User: A leucine on a strand of my target meets the binder through both its backbone and its side chain. The target is an ACT domain-containing protein from Eubacterium, and the minibinder has 63 residues.

Target: MALKQLTVFLENKEGHLNDVLKTLADNDVNIIVAALAESADFGILRMIVPEPEKAREILKNADFSAKLTEVLCVSVPHKAGSLAKTLKVLADANVNVEYMYAFSSGINAAAVIKTKNVNVATKVLESEGFEFWDEEKIKDISEQ

Starting binder: SKPVNILFEVKGITYTLHMTDDGLRLTTPDPNADPKEMDKILKFFEDLFDGKVALSELSKRFN

The predicted pose of the binder on its target:
Amino acid sequence: MALKQLTVFLENKEGHLNDVLKTLADNDVNIIVAALAESADFGILRMIVPEPEKAREILKNADFSAKLTEVLCVSVPHKAGSLAKTLKVLADANVNVEYMYAFSSGINAAAVIKTKNVNVATKVLESEGFEFWDEEKIKDISEQ
Amino acid sequence: SKPVNILFEVKGITYTLHMTDDGLRLTTPDPNADPKEMDKILKFFEDLFDGKVALSELSKRFN
Repeated sequence: MALKQLTVFLENKEGHLNDVLKTLADNDVNIIVAALAESADFGILRMIVPEPEKAREILKNADFSAKLTEVLCVSVPHKAGSLAKTLKVLADANVNVEYMYAFSSGINAAAVIKTKNVNVATKVLESEGFEFWDEEKIKDISEQ
Repeated sequence: SKPVNILFEVKGITYTLHMTDDGLRLTTPDPNADPKEMDKILKFFEDLFDGKVALSELSKRFN
């Protein structure tokens, strides 16, 4: 149950992040969640959006460096220890998590998980009763 | 008019930057967060979106 994350590589120059966000807003792209990471030479903006292929094309046409990255979006019951359990289940199955970020949407919460072992991660989490968000769920949330 | 929420991490503490039409707000559920440092982080993002600083300054100033 993989989703496509919109991944934007940010140059180390003033206003670049603002320009990306403005371009998306001007094209009516709703951002469900964003996560900002920094490496030595650039920033990385990771976003979940309702129509990721369209959003990537919008950014490409505006000369931004954008790609689609395969991720899992896992429903995490709202509160204490739920995220830690998710990570423990994956660790016990020897699934390497490259990165993860968690967010809330109304009364629901979810984690976005990047791993090279998507099929293994999916099977392990399904066997433990976890629920995934798909693109239809993301669109429904965006329209709320 | 849609709010944008941006997650990031400083010194192991996860923050949410809330961007609305009314401006920027910074929150975190972490009880260990220092309010004085949060004020400085918020000021940094205000400067970032005003075009006064580069994103690389986040890690340099706060990590």

How is the interface arranged around that leucine?

Expert: That is target Leu36, and binder Phe45 and Leu55 rest against it. Binder Asn5 and Leu7, in the first strand, form backbone hydrogen bonds with the target strand carrying Ala34 and Leu36. Binder Phe49 lies against a target helix, while binder Ser56 hydrogen-bonds to Asn12 in a target loop. Every structure and binding outcome described here is a computational prediction rather than a measurement.

User: With the starting binder as the template, what does Thr28Ser do? Thr28 sits in a loop with no lasting target contact.

Expert: The modelled interaction stays about the same, so the template stands. Serine finds no steady partner either, and the lost methyl group probably has no role at the interface.

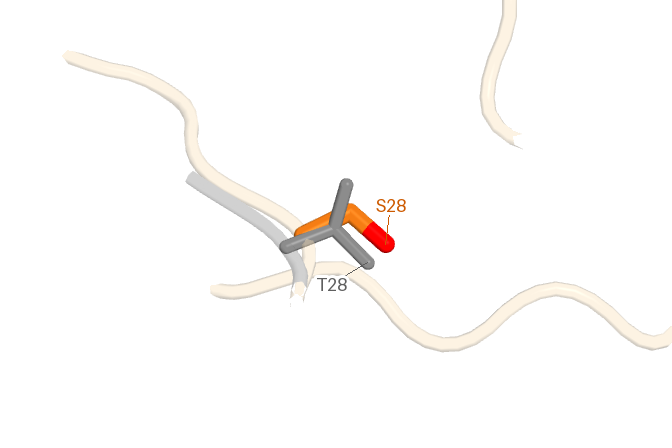
Close-up of Thr28Ser, with the old side chain gray and the new one orange; target residues, blue in close-ups, are too distant to appear here. Throughout, dashed lines are the polar contacts of just the one model drawn; the text counts only contacts that most of the models share.

User: Phe8, in the binder's first strand, only grazes target Leu36. What about Phe8Leu?

Expert: The modelled interaction gets weaker, and the mutant cannot be placed reliably on the target. So light a contact hardly explains this, though the ring may support the binder's own fold. Phe8 stays.

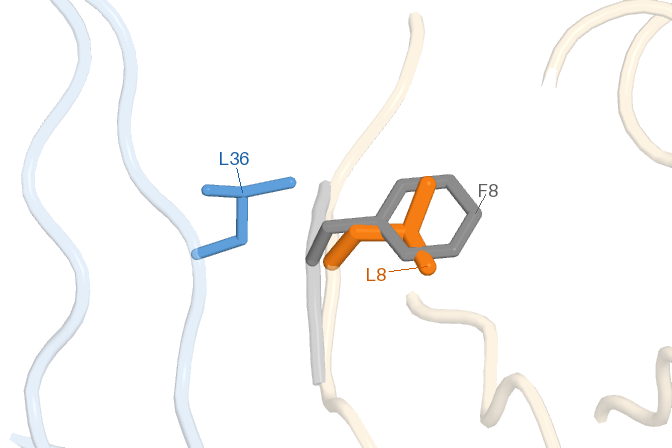
Phe8Leu is shown with target Leu36.

User: And Glu57Ala? This glutamate in the binder's second helix has no regular partner on the target.

Expert: There is little change in the modelled interaction. Alanine makes no steady contact either, suggesting that the charge matters little here. The mutation is not carried forward.

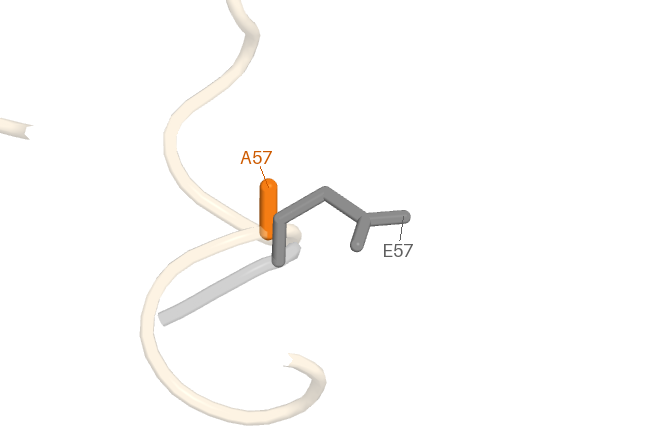
Glu57Ala is shown with no target residue near enough to draw.

User: Binder Lys2, in a loop, brushes target Asn30. How does Lys2Met fare?

Expert: It leaves the modelled interaction about level. Methionine settles more fully against Asn30, but a nonpolar chain on a polar amide probably adds little. The template keeps lysine.

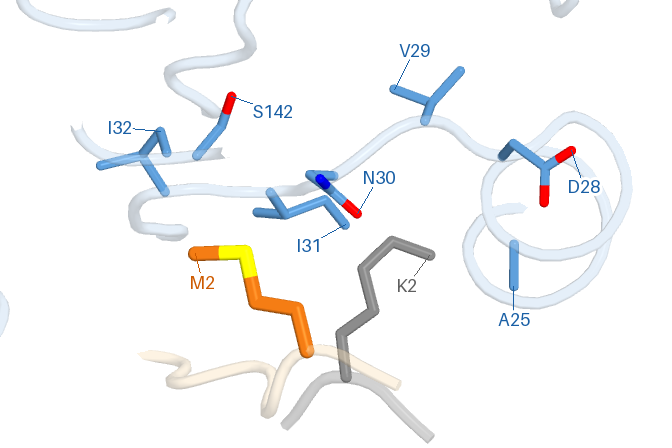
Lys2Met is shown with target residues including Asn30, Ile31 and Ser142.

User: Leu55, in the binder's second helix, rests on target Leu36. What happens with Leu55Phe?

Expert: The modelled interaction weakens, and no dependable binding arrangement emerges. Both side chains are hydrophobic, so the likely problem is fitting a larger, flat ring into the leucine's space. Leu55 remains.

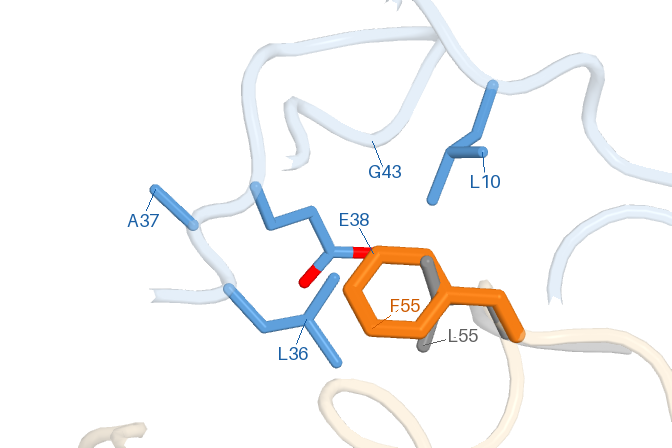
Leu55Phe is shown with target residues including Leu10, Leu36 and Glu38.

User: What about Lys52Thr, at a binder loop position that lightly touches target Glu14?

Expert: The modelled interaction is essentially unchanged, and so the template is kept. Threonine touches Glu14 just as lightly, which suggests that lysine gains little from the nearby negative charge.

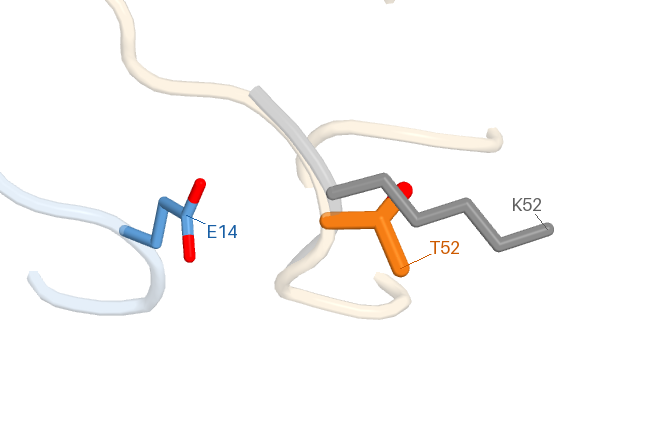
Lys52Thr is shown with target Glu14.

User: Ile6, in the binder's first strand, sits against target Ala34. What does Ile6Tyr do?

Expert: The modelled interaction gets far weaker, leaving the mutant's position uncertain. Isoleucine's branched side chain suits a strand, and the longer tyrosine may crowd the place where the binder and target backbones pair. Ile6 is retained.

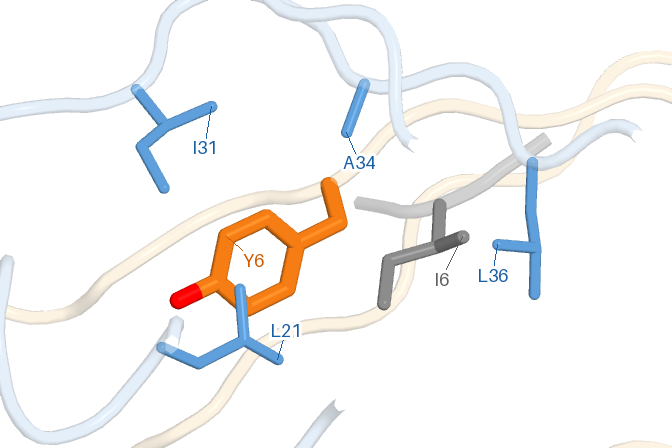
Ile6Tyr is shown with target Leu21, Ile31, Ala34 and Leu36.

User: Its neighbour Leu7 makes backbone hydrogen bonds with target Ala34 and Leu36 and leans on Ala35. How about Leu7Glu?

Expert: This mutant has a weaker modelled interaction and no trustworthy placement. Glutamate could in principle make the same backbone bonds, so the cost probably comes from putting a charge against a nonpolar surface. Leucine stays.

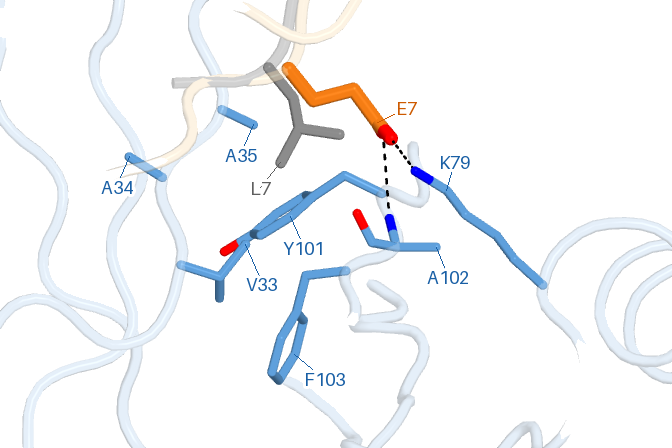
Leu7Glu is shown with target residues including Val33, Ala34, Ala35 and Tyr101.

User: Phe49, in the binder's first helix, covers Leu17, Asn18 and Leu21 on the target helix. What follows from Phe49Gln?

Expert: The modelled interaction holds roughly steady, although glutamine keeps only a faint contact with Asn18. The ring apparently contributes less than its contacts suggest. The mutation is not adopted.

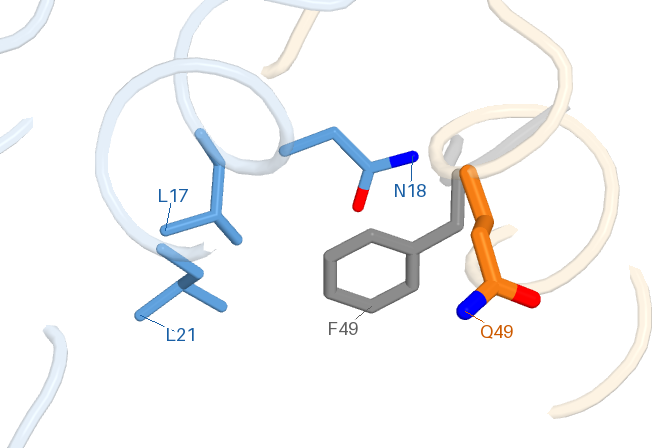
Phe49Gln is shown with target Leu17, Asn18 and Leu21.

User: In the same binder helix, Phe45 lies against target Leu36. And Phe45Leu?

Expert: It makes no clear difference to the modelled interaction. The smaller leucine has no steady target contact, so this contact with Leu36 seems dispensable. The template still carries Phe45.

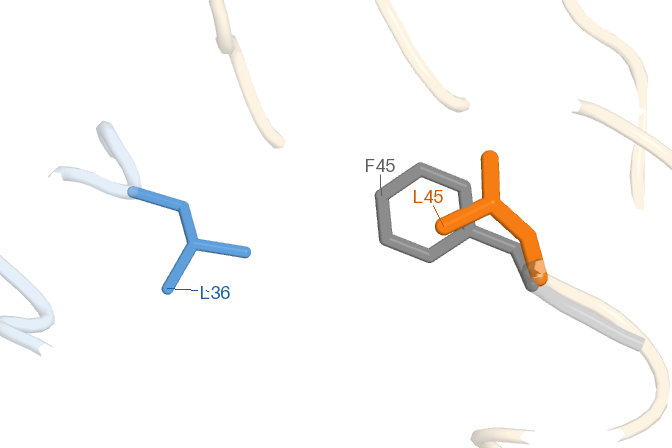
Phe45Leu is shown with target Leu36.

User: Leu58, in the binder's second helix, just reaches target Glu38. What does Leu58Phe give?

Expert: A weaker modelled interaction, without a reliable bound structure. The original contact does not explain it, though a bulkier ring might disturb how the binder's helices pack. Leu58 is kept.

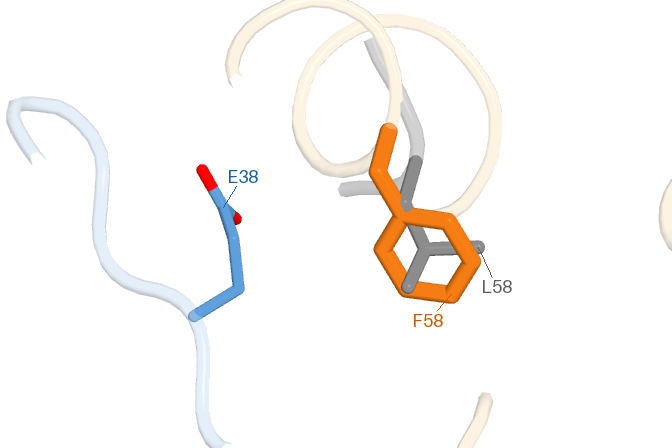
Leu58Phe is shown with target Glu38.

User: Ala54, in a binder loop, nestles against target Asn12. What about Ala54Leu?

Expert: The modelled interaction gets stronger, and this mutant becomes the template. Leucine extends along target Asn12, Lys13 and Glu14, while binder Leu7 gains contacts with target Val33 and Tyr101. Even polar residues offer carbon-rich surfaces, and the longer side chain probably covers more of them, perhaps also adjusting how the binder sits.

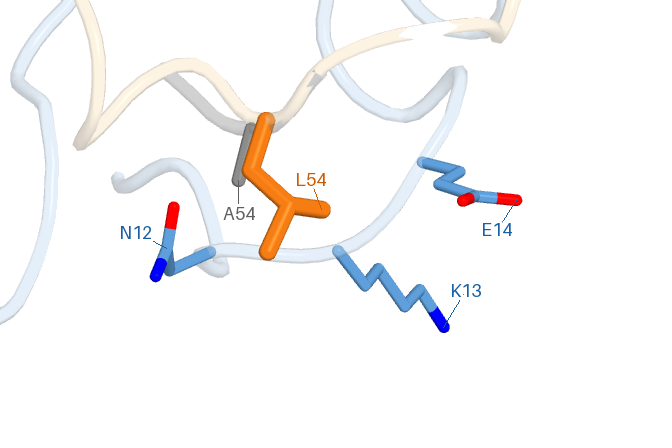
Ala54Leu is shown with target Asn12, Lys13 and Glu14.

User: Leu48, in the binder's first helix, skims target Leu17. How does Leu48Ala compare with the new template?

Expert: Its modelled interaction is weaker, so Leu48 stays. Alanine grazes target Gly15, and binder Leu55 picks up target Leu17. However, binder Phe49 leaves target Leu21, and binder Ser56 loses its backbone hydrogen bond to target Asn12. These scattered changes suggest that Leu48 holds other interface residues in position.

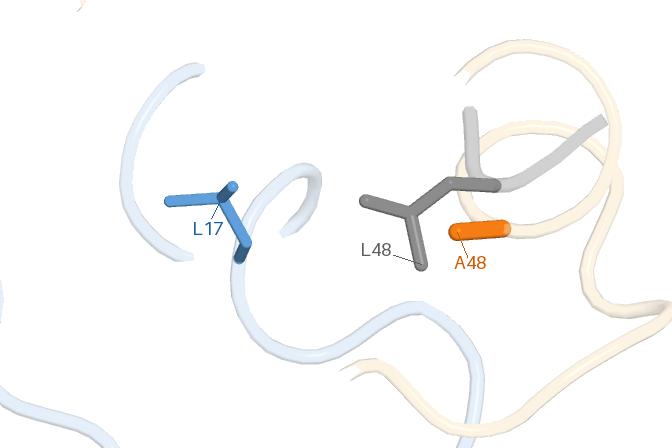
Leu48Ala is shown with target Leu17.

User: Binder Phe49 still lies across target Leu17, Asn18 and Leu21 in the template. What does Phe49Met do?

Expert: It strengthens the modelled interaction and joins Ala54Leu in the template. Methionine rests on Leu17 and Asn18, its backbone hydrogen-bonds to Asn18, and binder Ile6 regains a contact with target Ala34 that the starting design also has. With glutamine roughly matching phenylalanine on the earlier template, a plausible reading is that the ring is unnecessary, and that methionine offers flexibility while preserving nonpolar contact.

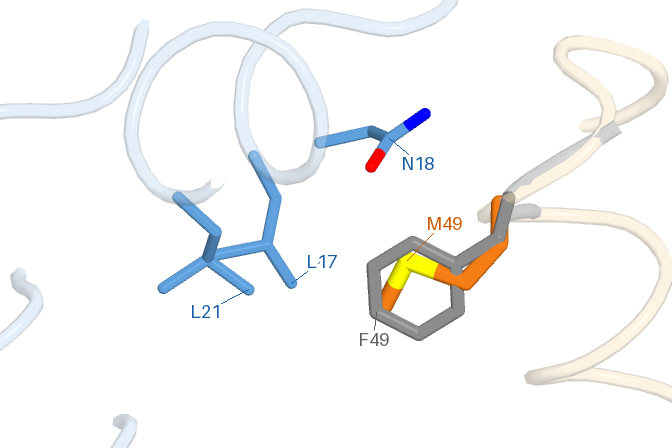
Phe49Met is shown with target Leu17, Asn18 and Leu21.

User: Pro29, in a binder loop, makes no consistent contact with the target. What happens with Pro29Glu?

Expert: The modelled interaction becomes stronger, and the template takes up the mutation. Glutamate comes just within reach of target Lys79. Opposite charges may help, as may freeing the loop from proline's constraint, but the contact is too slight to settle the cause.

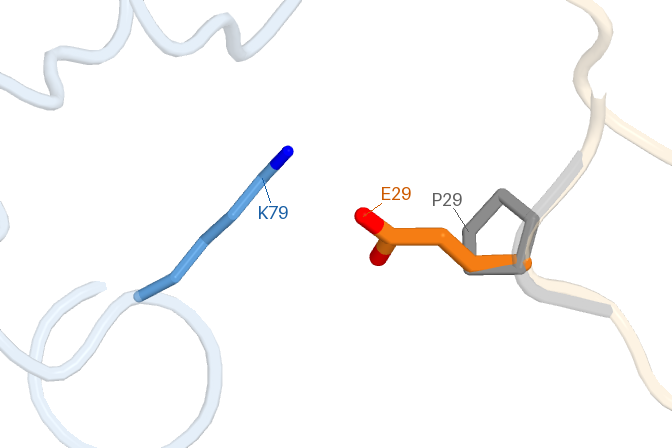
Pro29Glu is shown with target Lys79.

User: Binder Leu54 spans target Asn12, Lys13 and Glu14. What if it is reverted with Leu54Ala?

Expert: The reversion weakens the modelled interaction, so leucine remains. Alanine contacts Asn12 and Lys13 but misses Glu14, supporting the idea that reach along this target loop matters.

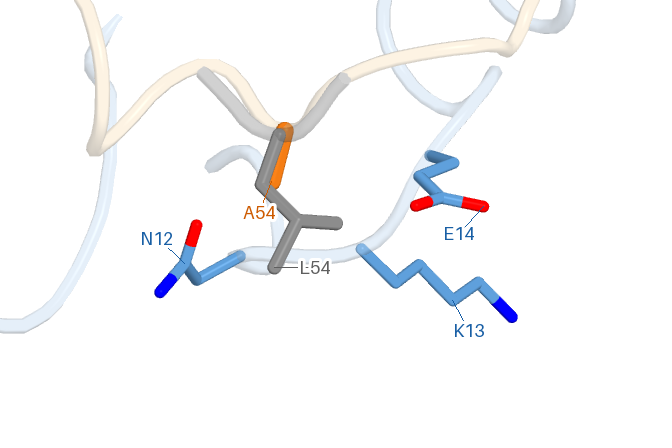
Leu54Ala is shown with target Asn12, Lys13 and Glu14.

User: In this template, binder Lys2 hydrogen-bonds to the backbone of target Ser142. How does Lys2Asn fare?

Expert: The modelled interaction gets weaker, and Lys2 is kept. Asparagine loses that bond and only brushes target Asn30. It is probably too short: methionine, which is long but cannot donate such a bond, is tolerated in the starting design, although lysine lacks the bond there too.

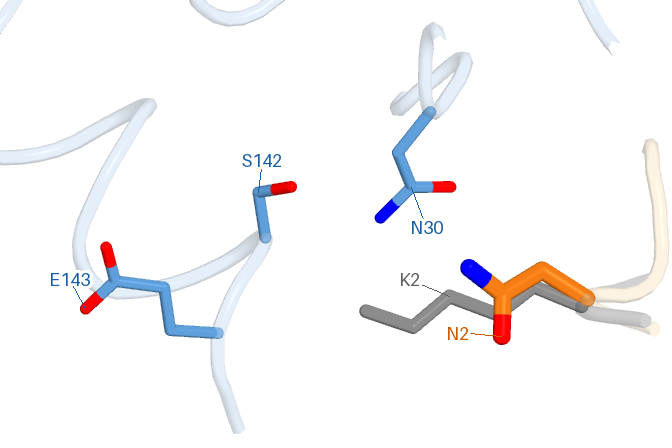
Lys2Asn is shown with target Asn30, Ser142 and Glu143.

User: Ser59, in the binder's second helix, now has only a glancing contact with target Glu38. What about Ser59Tyr?

Expert: The modelled interaction comes out weaker, so serine stays. Tyrosine lies against Glu38, and binder Glu29 forms a salt bridge with target Lys79. These added contacts do not explain the loss.

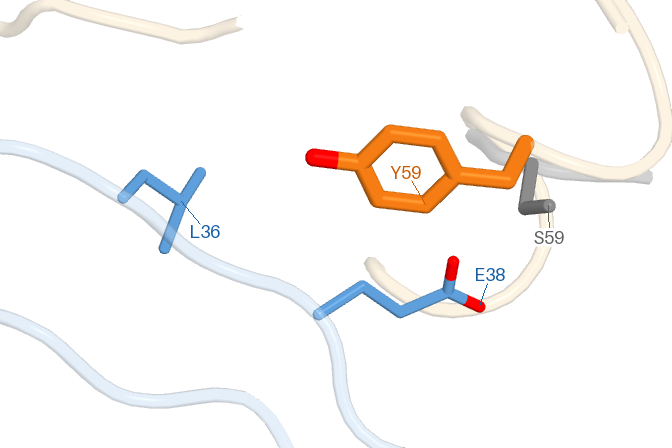
Ser59Tyr is shown with target Leu36 and Glu38.

User: Which design is best overall?

Expert: The Phe49Met/Ala54Leu/Pro29Glu mutant, whose modelled interaction is far stronger than the starting binder's and whose interface is predicted with confidence.

Its sequence: SKPVNILFEVKGITYTLHMTDDGLRLTTEDPNADPKEMDKILKFFEDLMDGKVLLSELSKRFN

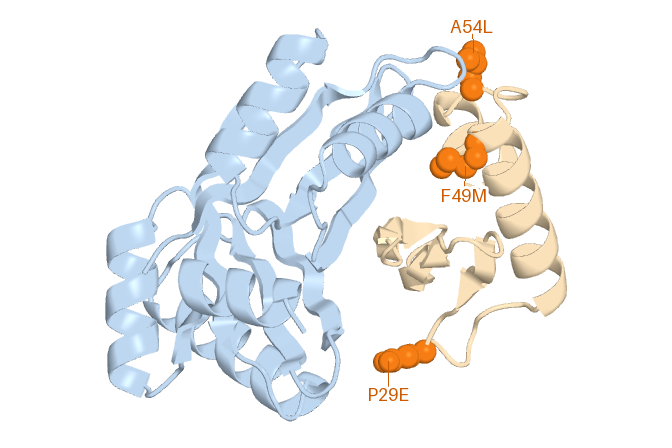
The whole final complex is shown with the target pale blue, the binder pale orange and the side chains that differ from the start as orange spheres.

User: What does this target want from a binder?

Expert: The predictions favor a binder strand that pairs through Asn5 and Leu7 with the target backbone at Ala34 and Leu36, carrying aliphatic side chains at Ile6 and Leu7. Around it, binder Val4 meets target Ile31, binder Met19 meets target Leu21, and binder Leu55 meets target Leu36 and Glu38.

Along the target loop from Asn12 to Glu14, they favor leucine over alanine at binder position 54, with Ser56 supplying hydrogen bonds. Against target Leu17 and Asn18, they favor a flexible, nonpolar methionine at position 49. At the edges, they prefer a long Lys2 reaching target Ser142 and an acidic Glu29 near target Lys79.

They disfavor a negative charge at binder position 7 and the aromatic replacements tried at 6, 55, 58 and 59. They also disfavor shrinking binder Phe8 or Leu48, which scarcely meet the target but may support the residues that do.